# Mutating a minibinder against a bacterial DUF2971 domain-containing protein

Target sequence: MDEVYYRRYTELPSLIHMLTYSELTLLDPRSWDDKNDSYFLSKYREKKKLKSVLALCFTQAKETYHHWRVFAPGSAGVCVRFKGSALEPSIRKITGLRFKPVEYLTVAELRKKGITTSKLPFSKRFAFQPENEVRLLWESKTEERTSLSIPISLFAISRITLSPWLHPSLADEVKSLLKSVDGCKKLNIYRSTLISNSEWMKHGAAAT

Starting binder, 72 residues: MSEEEDKGFSAAFYRLLFFIFLFLYEAHREGMPDEDVNEKVETMLRDSGLSPEEVEEIRRRAKRFMRKLKRR

In silico complex, binder last:
Amino acid sequence: MDEVYYRRYTELPSLIHMLTYSELTLLDPRSWDDKNDSYFLSKYREKKKLKSVLALCFTQAKETYHHWRVFAPGSAGVCVRFKGSALEPSIRKITGLRFKPVEYLTVAELRKKGITTSKLPFSKRFAFQPENEVRLLWESKTEERTSLSIPISLFAISRITLSPWLHPSLADEVKSLLKSVDGCKKLNIYRSTLISNSEWMKHGAAAT
Amino acid sequence: MSEEEDKGFSAAFYRLLFFIFLFLYEAHREGMPDEDVNEKVETMLRDSGLSPEEVEEIRRRAKRFMRKLKRR
Repeated sequence: MDEVYYRRYTELPSLIHMLTYSELTLLDPRSWDDKNDSYFLSKYREKKKLKSVLALCFTQAKETYHHWRVFAPGSAGVCVRFKGSALEPSIRKITGLRFKPVEYLTVAELRKKGITTSKLPFSKRFAFQPENEVRLLWESKTEERTSLSIPISLFAISRITLSPWLHPSLADEVKSLLKSVDGCKKLNIYRSTLISNSEWMKHGAAAT
Repeated sequence: MSEEEDKGFSAAFYRLLFFIFLFLYEAHREGMPDEDVNEKVETMLRDSGLSPEEVEEIRRRAKRFMRKLKRR
């Protein structure tokens, strides 16, 4: 009845990889731009004496202009919407994976209460709360990896949204390209109307 | 192993096809002559390392998109 959706903002080349191999790929967060976030993950790895900590980020937020601009800013940006009911079983099959919402904390809260090691990989500064992140995390004491691919069913993908800045004629060809990948014929692929929506404009024109 | 399900073309094929579509769109917008467009596409295909079958399929889809762009 109440499906949970997880959205991943990414780019067309990464989406092509995901569709072609039917997999998600966790990467090393030490390459992330947000130094506060990557520092907490590095400290977690250090304190737990882990050989690897890898991550992949999703959001539960519905489409926003801010999410596009921050996470998929170019015309090759995409947003992949996953059905939780189909995605979560694939995650549960793999030892070492955790899939949890990020908790958002202020510096003042940390000053007053501190933070435990177990909370480090799922904590971000409160200013990032609009991200509404859900984090997929893999850790290992024994394996040293820079990436981990996990198999998924393409059935878990309920929608692919192409960037609102992708030109319509190019978007038509990209849609055809993506649907031509083996097993992808029935994918629901749309171009975002976030910045140009005819129904919105129609209501404005009809204002009394 | 993913090769058990190898039906269709490689990920490299689809990535190159996407980049060629992007190039074709931009070249059309700028009014680049067809001769120059074709030369650039052939260079990208020659340098790709893709199989002859993959190269020929990209040519086919690229020509189709070029025709669509002209009909606008």

The site is mostly helical, taking in target residues from Leu12 to Tyr21 and from Leu166 to Asp182, along with Ala76 in a loop. The binder meets it with its second and fourth helices. All structures here are computed, as is every verdict on whether binding rises, falls or holds.

Each design is made from the running best and compared with it. Target residues are marked as such, and all others belong to the binder.

## Serine in place of Tyr25, isoleucine in place of Phe65

Problem: Does this design gain or lose affinity?

Solution: It is predicted to lose a great deal, and cannot be placed reliably on the target. Tyr25 hydrogen-bonds to target His167, and both original rings lie against target Leu170. Smaller side chains probably leave that patch uncovered, though their separate effects are unknown.

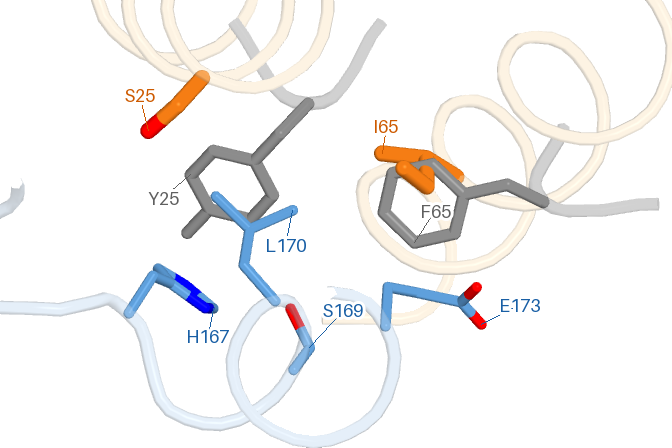
Positions 25 and 65 are shown with the old side chains in gray, the new serine and isoleucine in orange, and target His167, Ser169, Leu170 and Glu173 in blue. The close-ups each come from a single predicted structure, whose polar contacts are dashed; only those that persist from model to model count as bonds in the text.

## Tyrosine in place of Leu22, tryptophan in place of Phe65

Problem: Do these mutations improve binding?

Solution: No, predicted binding is worse. Leu22 only grazes target Leu170, whereas tyrosine rests on it and hydrogen-bonds to target Ser75. Trp65 keeps target Leu170 and Glu173 and adds Ser169. These added contacts do not explain the decline.

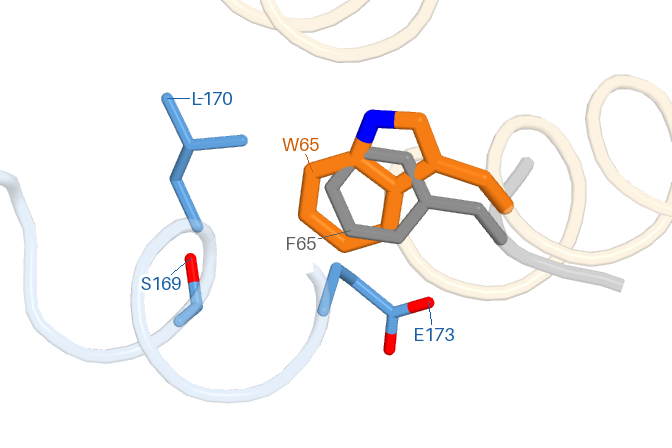
Tryptophan in place of Phe65, with target Ser169, Leu170 and Glu173.

## Phenylalanine in place of Leu17, lysine in place of Leu22

Problem: Is this pair an upgrade?

Solution: No, it is a large predicted downgrade, with no dependable bound structure. Leu17 sits against target Leu177, where a ring may not fit, and Lys22 may bring a charge too near target Leu170. Either could be responsible.

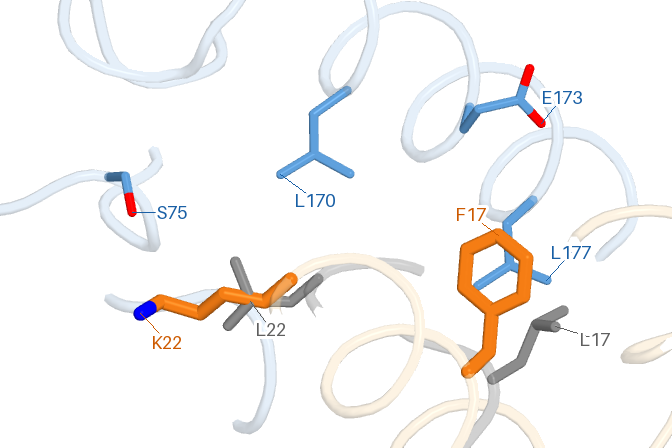
Phe17 and Lys22, with target Ser75, Leu170, Glu173 and Leu177.

## Serine in place of Asp6, phenylalanine in place of Tyr25

Problem: Does this design hold the target any differently?

Solution: Yes, it is predicted to hold better, and becomes the running best. Phe25 gives up the hydrogen bond to target His167 but still covers that residue and target Leu170, so the hydroxyl appears dispensable. In the first helix, Asp6 has no lasting contact, while serine brushes target Asp182. Removing a negative charge there may ease repulsion, but neither mutation is tested alone.

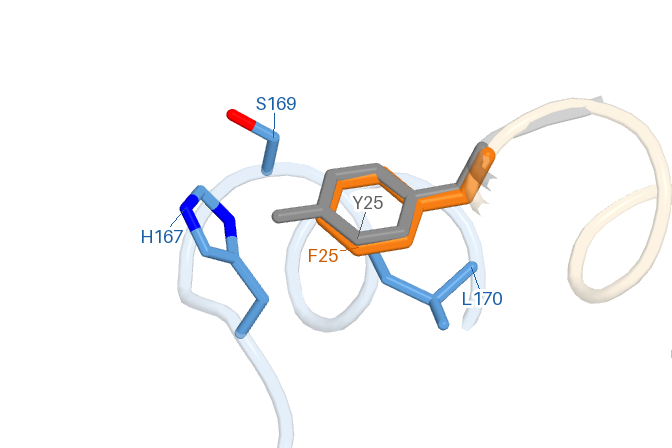
Phenylalanine in place of Tyr25, with target His167, Ser169 and Leu170.

## Tyrosine in place of Leu17, asparagine in place of Lys68

Problem: Does affinity rise or fall?

Solution: Predicted affinity falls sharply, and the binder's placement becomes uncertain. Asparagine cannot keep the salt bridge from Lys68 to target Glu173. A ring at 17, beside target Leu177, again accompanies a large loss, though both times with another mutation.

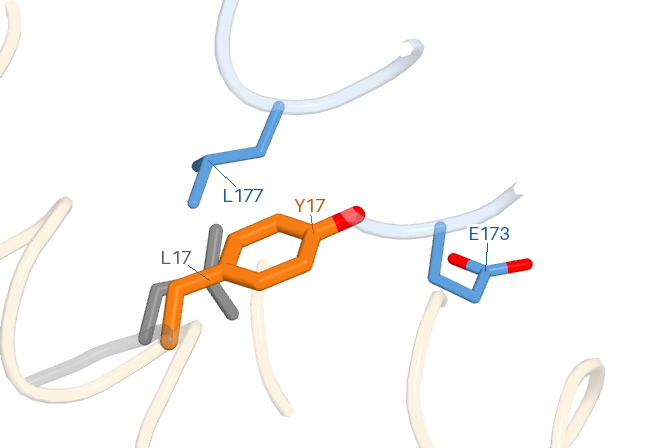
Tyrosine in place of Leu17, with target Glu173 and Leu177.

## Histidine in place of Tyr14

Problem: Does histidine make the binder bind better?

Solution: No, it is expected to bind worse. Tyr14 nestles among target Ile16, Leu177, Ser180 and Val181 and hydrogen-bonds to the backbone of that serine. The shorter histidine keeps the hydrophobic neighbours but loses target Ser180. New hydrogen bonds from Ser6 to that residue apparently do not compensate.

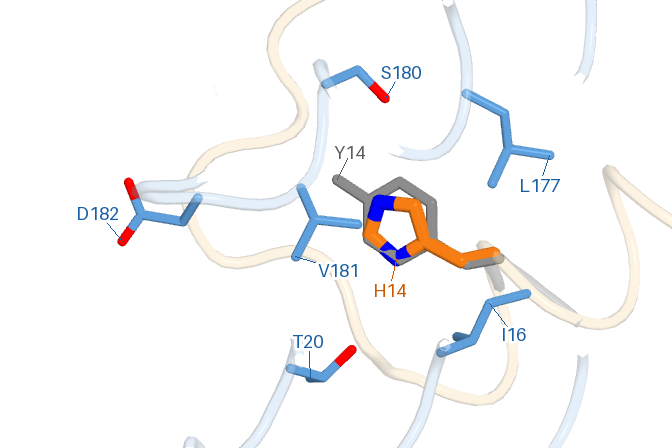
Histidine in place of Tyr14, with target Ile16, Thr20, Leu177, Ser180, Val181 and Asp182.

## Histidine in place of Ser6, leucine in place of Phe19

Problem: Is this design an upgrade?

Solution: It is more of a predicted sidegrade, and is not kept. Histidine skims target Asp182 just as serine does. Leu19 loses the phenylalanine's contact with target Pro13, while Arg15 gains a hydrogen bond to that proline's backbone. Both mutated positions seem peripheral.

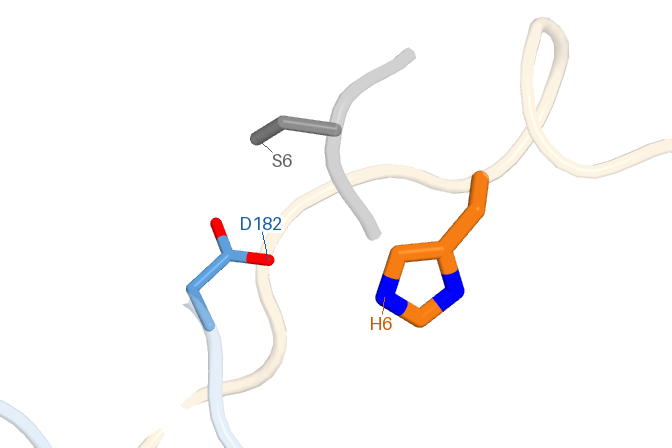
Histidine in place of Ser6 near target Asp182, with the old binder laid onto the new pose.

## Valine in place of Tyr14, histidine in place of Arg72

Problem: Does the binder's hold change?

Solution: Yes, the modelled hold is far weaker, with no trustworthy placement. Arg72, at the chain's end, has no regular target partner, so position 14 is the likelier cause. Valine is too short to replace the ring or reach target Ser180 as tyrosine does.

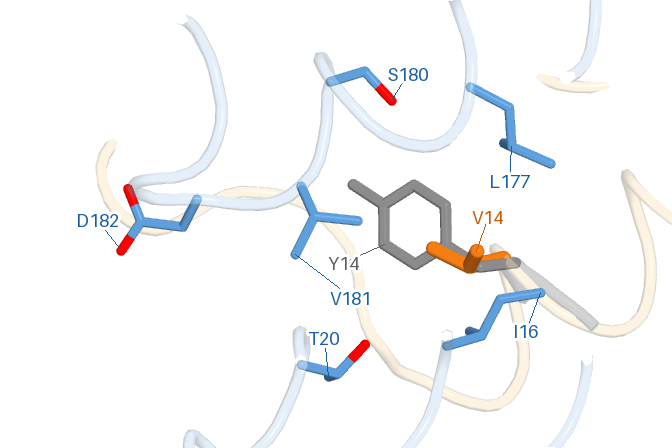
Valine in place of Tyr14, with target Ile16, Thr20, Leu177, Ser180, Val181 and Asp182.

## Lysine in place of Phe65

Problem: Does lysine gain or lose affinity?

Solution: It loses heavily in the prediction, and no convincing complex emerges. Although lysine could in principle pair with target Glu173, this lone mutation suggests that the position needs a nonpolar face against that side chain and target Leu170.

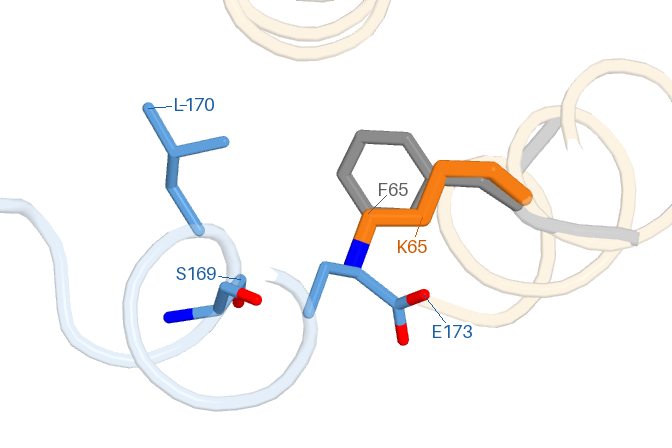
Lysine in place of Phe65, laid onto the earlier design's pose, with target Ser169, Leu170 and Glu173.

## Leucine in place of both Phe21 and Phe65

Problem: Do the leucines improve binding?

Solution: No, computed binding is much worse. Both still touch target Glu173, but position 21 loses target Leu177 and position 65 loses target Leu170. Arg15 also leaves target Pro13 and Ile16. Phe18 gains that proline, and Arg64 forms a salt bridge to target Glu173 and a hydrogen bond to target Ser176, apparently too little to offset the lost packing.

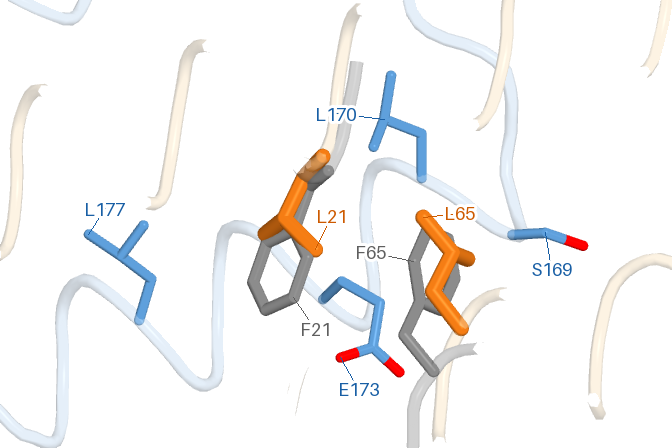
Leu21 and Leu65, with target Ser169, Leu170, Glu173 and Leu177.

## Tyrosine in place of Phe9, leucine in place of Arg15

Problem: Is this combination an upgrade?

Solution: No, it is predicted to be about level, and is set aside. Either ring at loop position 9 only grazes target Thr20. Leu15 keeps target Pro13 but loses target Ile16, and Phe18 slips off target Ala76. Arginine's charge seems unnecessary at 15.

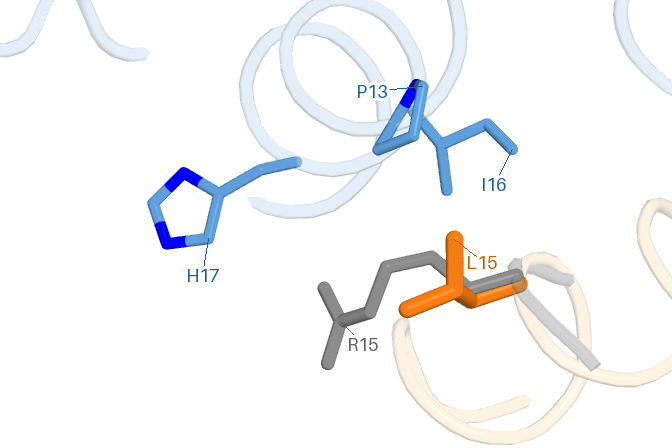
Leucine in place of Arg15, with target Pro13, Ile16 and His17.

## Tyrosine in place of Ser6, methionine in place of Phe25

Problem: Does this design grip the target differently?

Solution: Yes, its predicted grip is far poorer, and its position is unresolved. Flexible methionine may be a poor substitute for a flat ring against target His167 and Leu170. Bulky tyrosine near target Asp182 could also contribute.

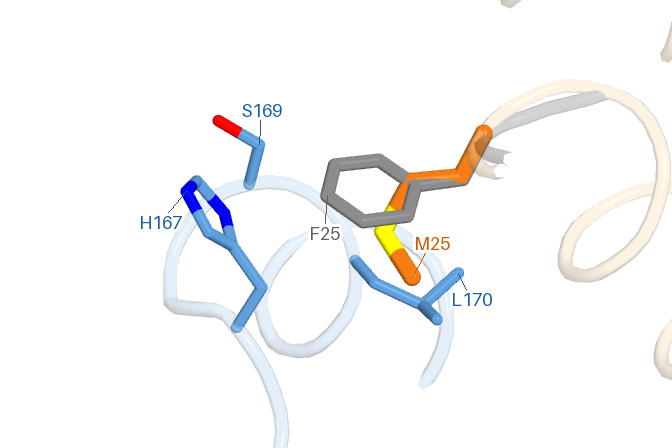
Methionine in place of Phe25, laid onto the earlier design's pose, with target His167, Ser169 and Leu170.

## Alanine in place of Arg61

Problem: Is affinity gained or lost?

Solution: Predicted affinity is lost. Arg61 reaches from the fourth helix to hydrogen-bond with target Ser180, while alanine makes no lasting contact. The long polar side chain probably helps secure this edge of the interface.

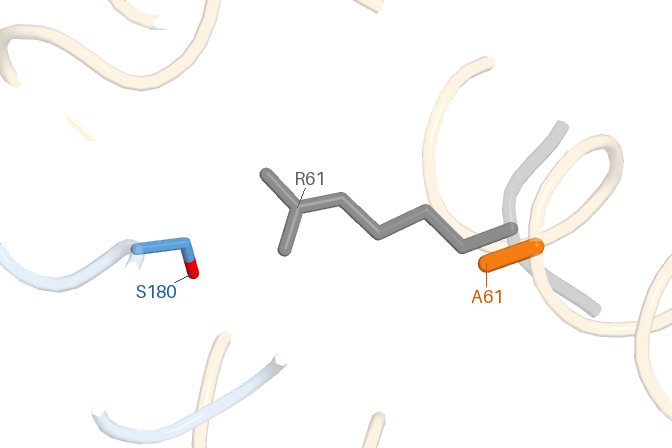
Alanine in place of Arg61, with target Ser180.

## Arginine in place of Phe25

Problem: Does arginine strengthen binding?

Solution: No, modelled binding is far worse. Arginine touches and hydrogen-bonds to target His167 but abandons target Leu170. Covering that leucine with a nonpolar ring appears to matter more than the hydrogen bond.

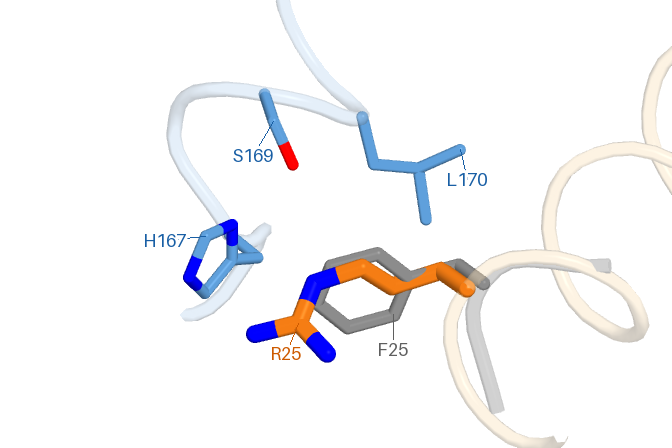
Arginine in place of Phe25, with target His167, Ser169 and Leu170.

## Tryptophan in place of Phe18

Problem: Is tryptophan an upgrade?

Solution: Yes, it is a predicted upgrade and becomes the running best. Phe18 sits in a hydrophobic pocket of target Leu12, Ala76 and Val174. Tryptophan keeps these contacts and extends to target Leu166, probably filling space that the smaller ring leaves empty.

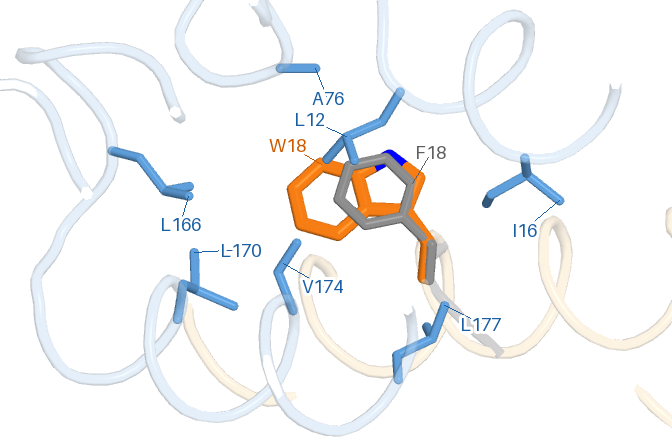
Tryptophan in place of Phe18, with target Leu12, Ile16, Ala76, Leu166, Leu170, Val174 and Leu177.

## Leucine in place of Phe21

Problem: Does this mutation alone change the hold?

Solution: Not really: the prediction is much the same, and Phe21 stays. Leucine keeps target Glu173 and loses target Leu177 at little apparent cost. This points to Leu65 in the earlier double-leucine loss, although Trp18 is now present and could cushion the change.

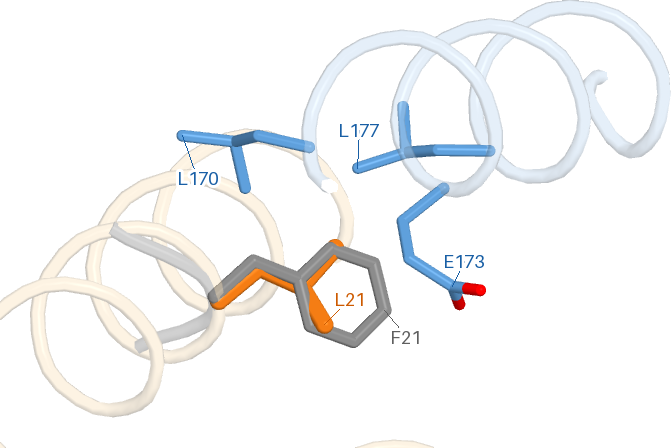
Leucine in place of Phe21, with target Leu170, Glu173 and Leu177.

## Glutamate in place of Ala11, valine in place of Arg15

Problem: Does this pair gain or lose affinity?

Solution: It gains predicted affinity and becomes the running best. Glu11 keeps alanine's contacts with target Thr20 and Tyr21, and also lies against and hydrogen-bonds to target His17. Val15 covers target Pro13 and Ile16 as arginine does, with a compact nonpolar group. Either mutation, or both, may supply the gain.

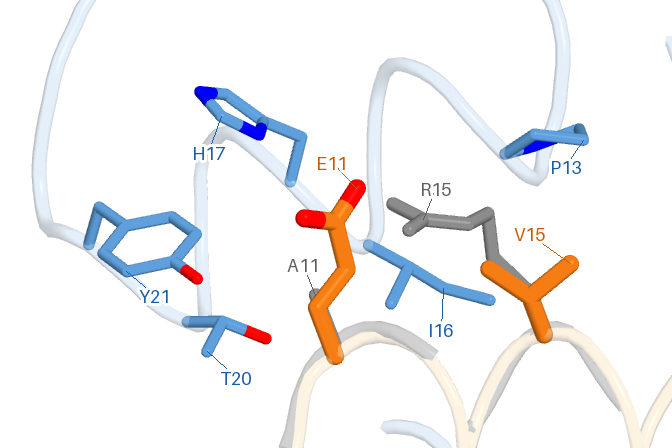
Glu11 and Val15, with target Pro13, Ile16, His17, Thr20 and Tyr21.

## Arginine in place of Phe19, glutamate in place of Arg72

Problem: Do these mutations improve binding?

Solution: No, predicted binding stays about the same, and neither is kept. Position 19 now has no consistent target contact with either side chain. Glu72 adds a hydrogen bond to target Ser169, perhaps worth little at an exposed chain end.

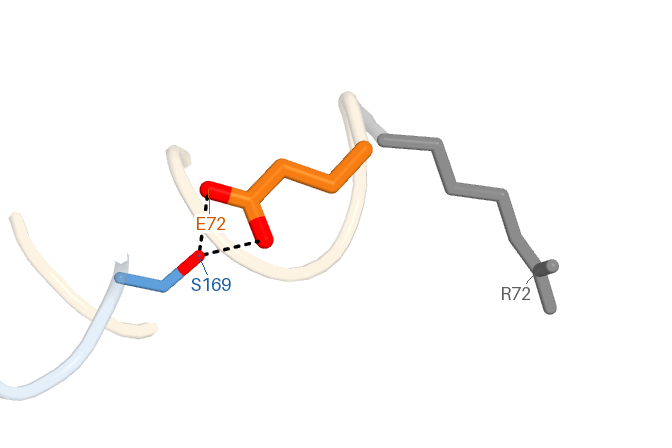
Glutamate in place of Arg72, with target Ser169.

## What this target wants from a binder

The best design overall carries Ser6, Glu11, Val15, Trp18 and Phe25. It is predicted to bind far better than the start, with a confidently modelled interface.

Final sequence: MSEEESKGFSEAFYVLLWFIFLFLFEAHREGMPDEDVNEKVETMLRDSGLSPEEVEEIRRRAKRFMRKLKRR

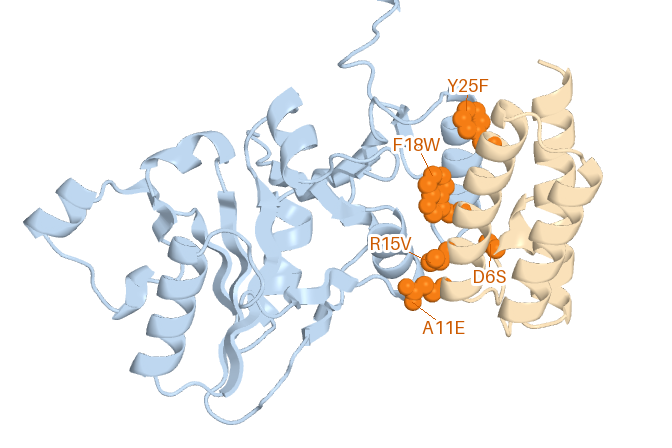
The whole final complex, with the target pale blue, the binder pale orange and side chains that differ from the start as orange spheres.

The predictions favor an aromatic core. Tryptophan at 18 fills the pocket of target Leu12, Ala76, Leu166 and Val174. Tyrosine at 14 spans target Ile16, Leu177 and Val181 while bonding to the backbone of target Ser180. Phenylalanines at 25 and 65 cover target Leu170.

Around that core, they favor Arg61 reaching target Ser180, and Glu11 near target His17 paired with Val15 over target Pro13 and Ile16. Leu17 against target Leu177 and Lys68 beside target Glu173 are prudent to keep, though neither is tested alone. Position 21 accepts leucine in the presence of Trp18, and positions 9, 19 and 72 appear tolerant.

The predictions argue against shrinking Tyr14, putting small or positively charged side chains at 25 or 65 and, less certainly, placing rings at 17. Above all, they discourage trading hydrophobic cover for an extra hydrogen bond.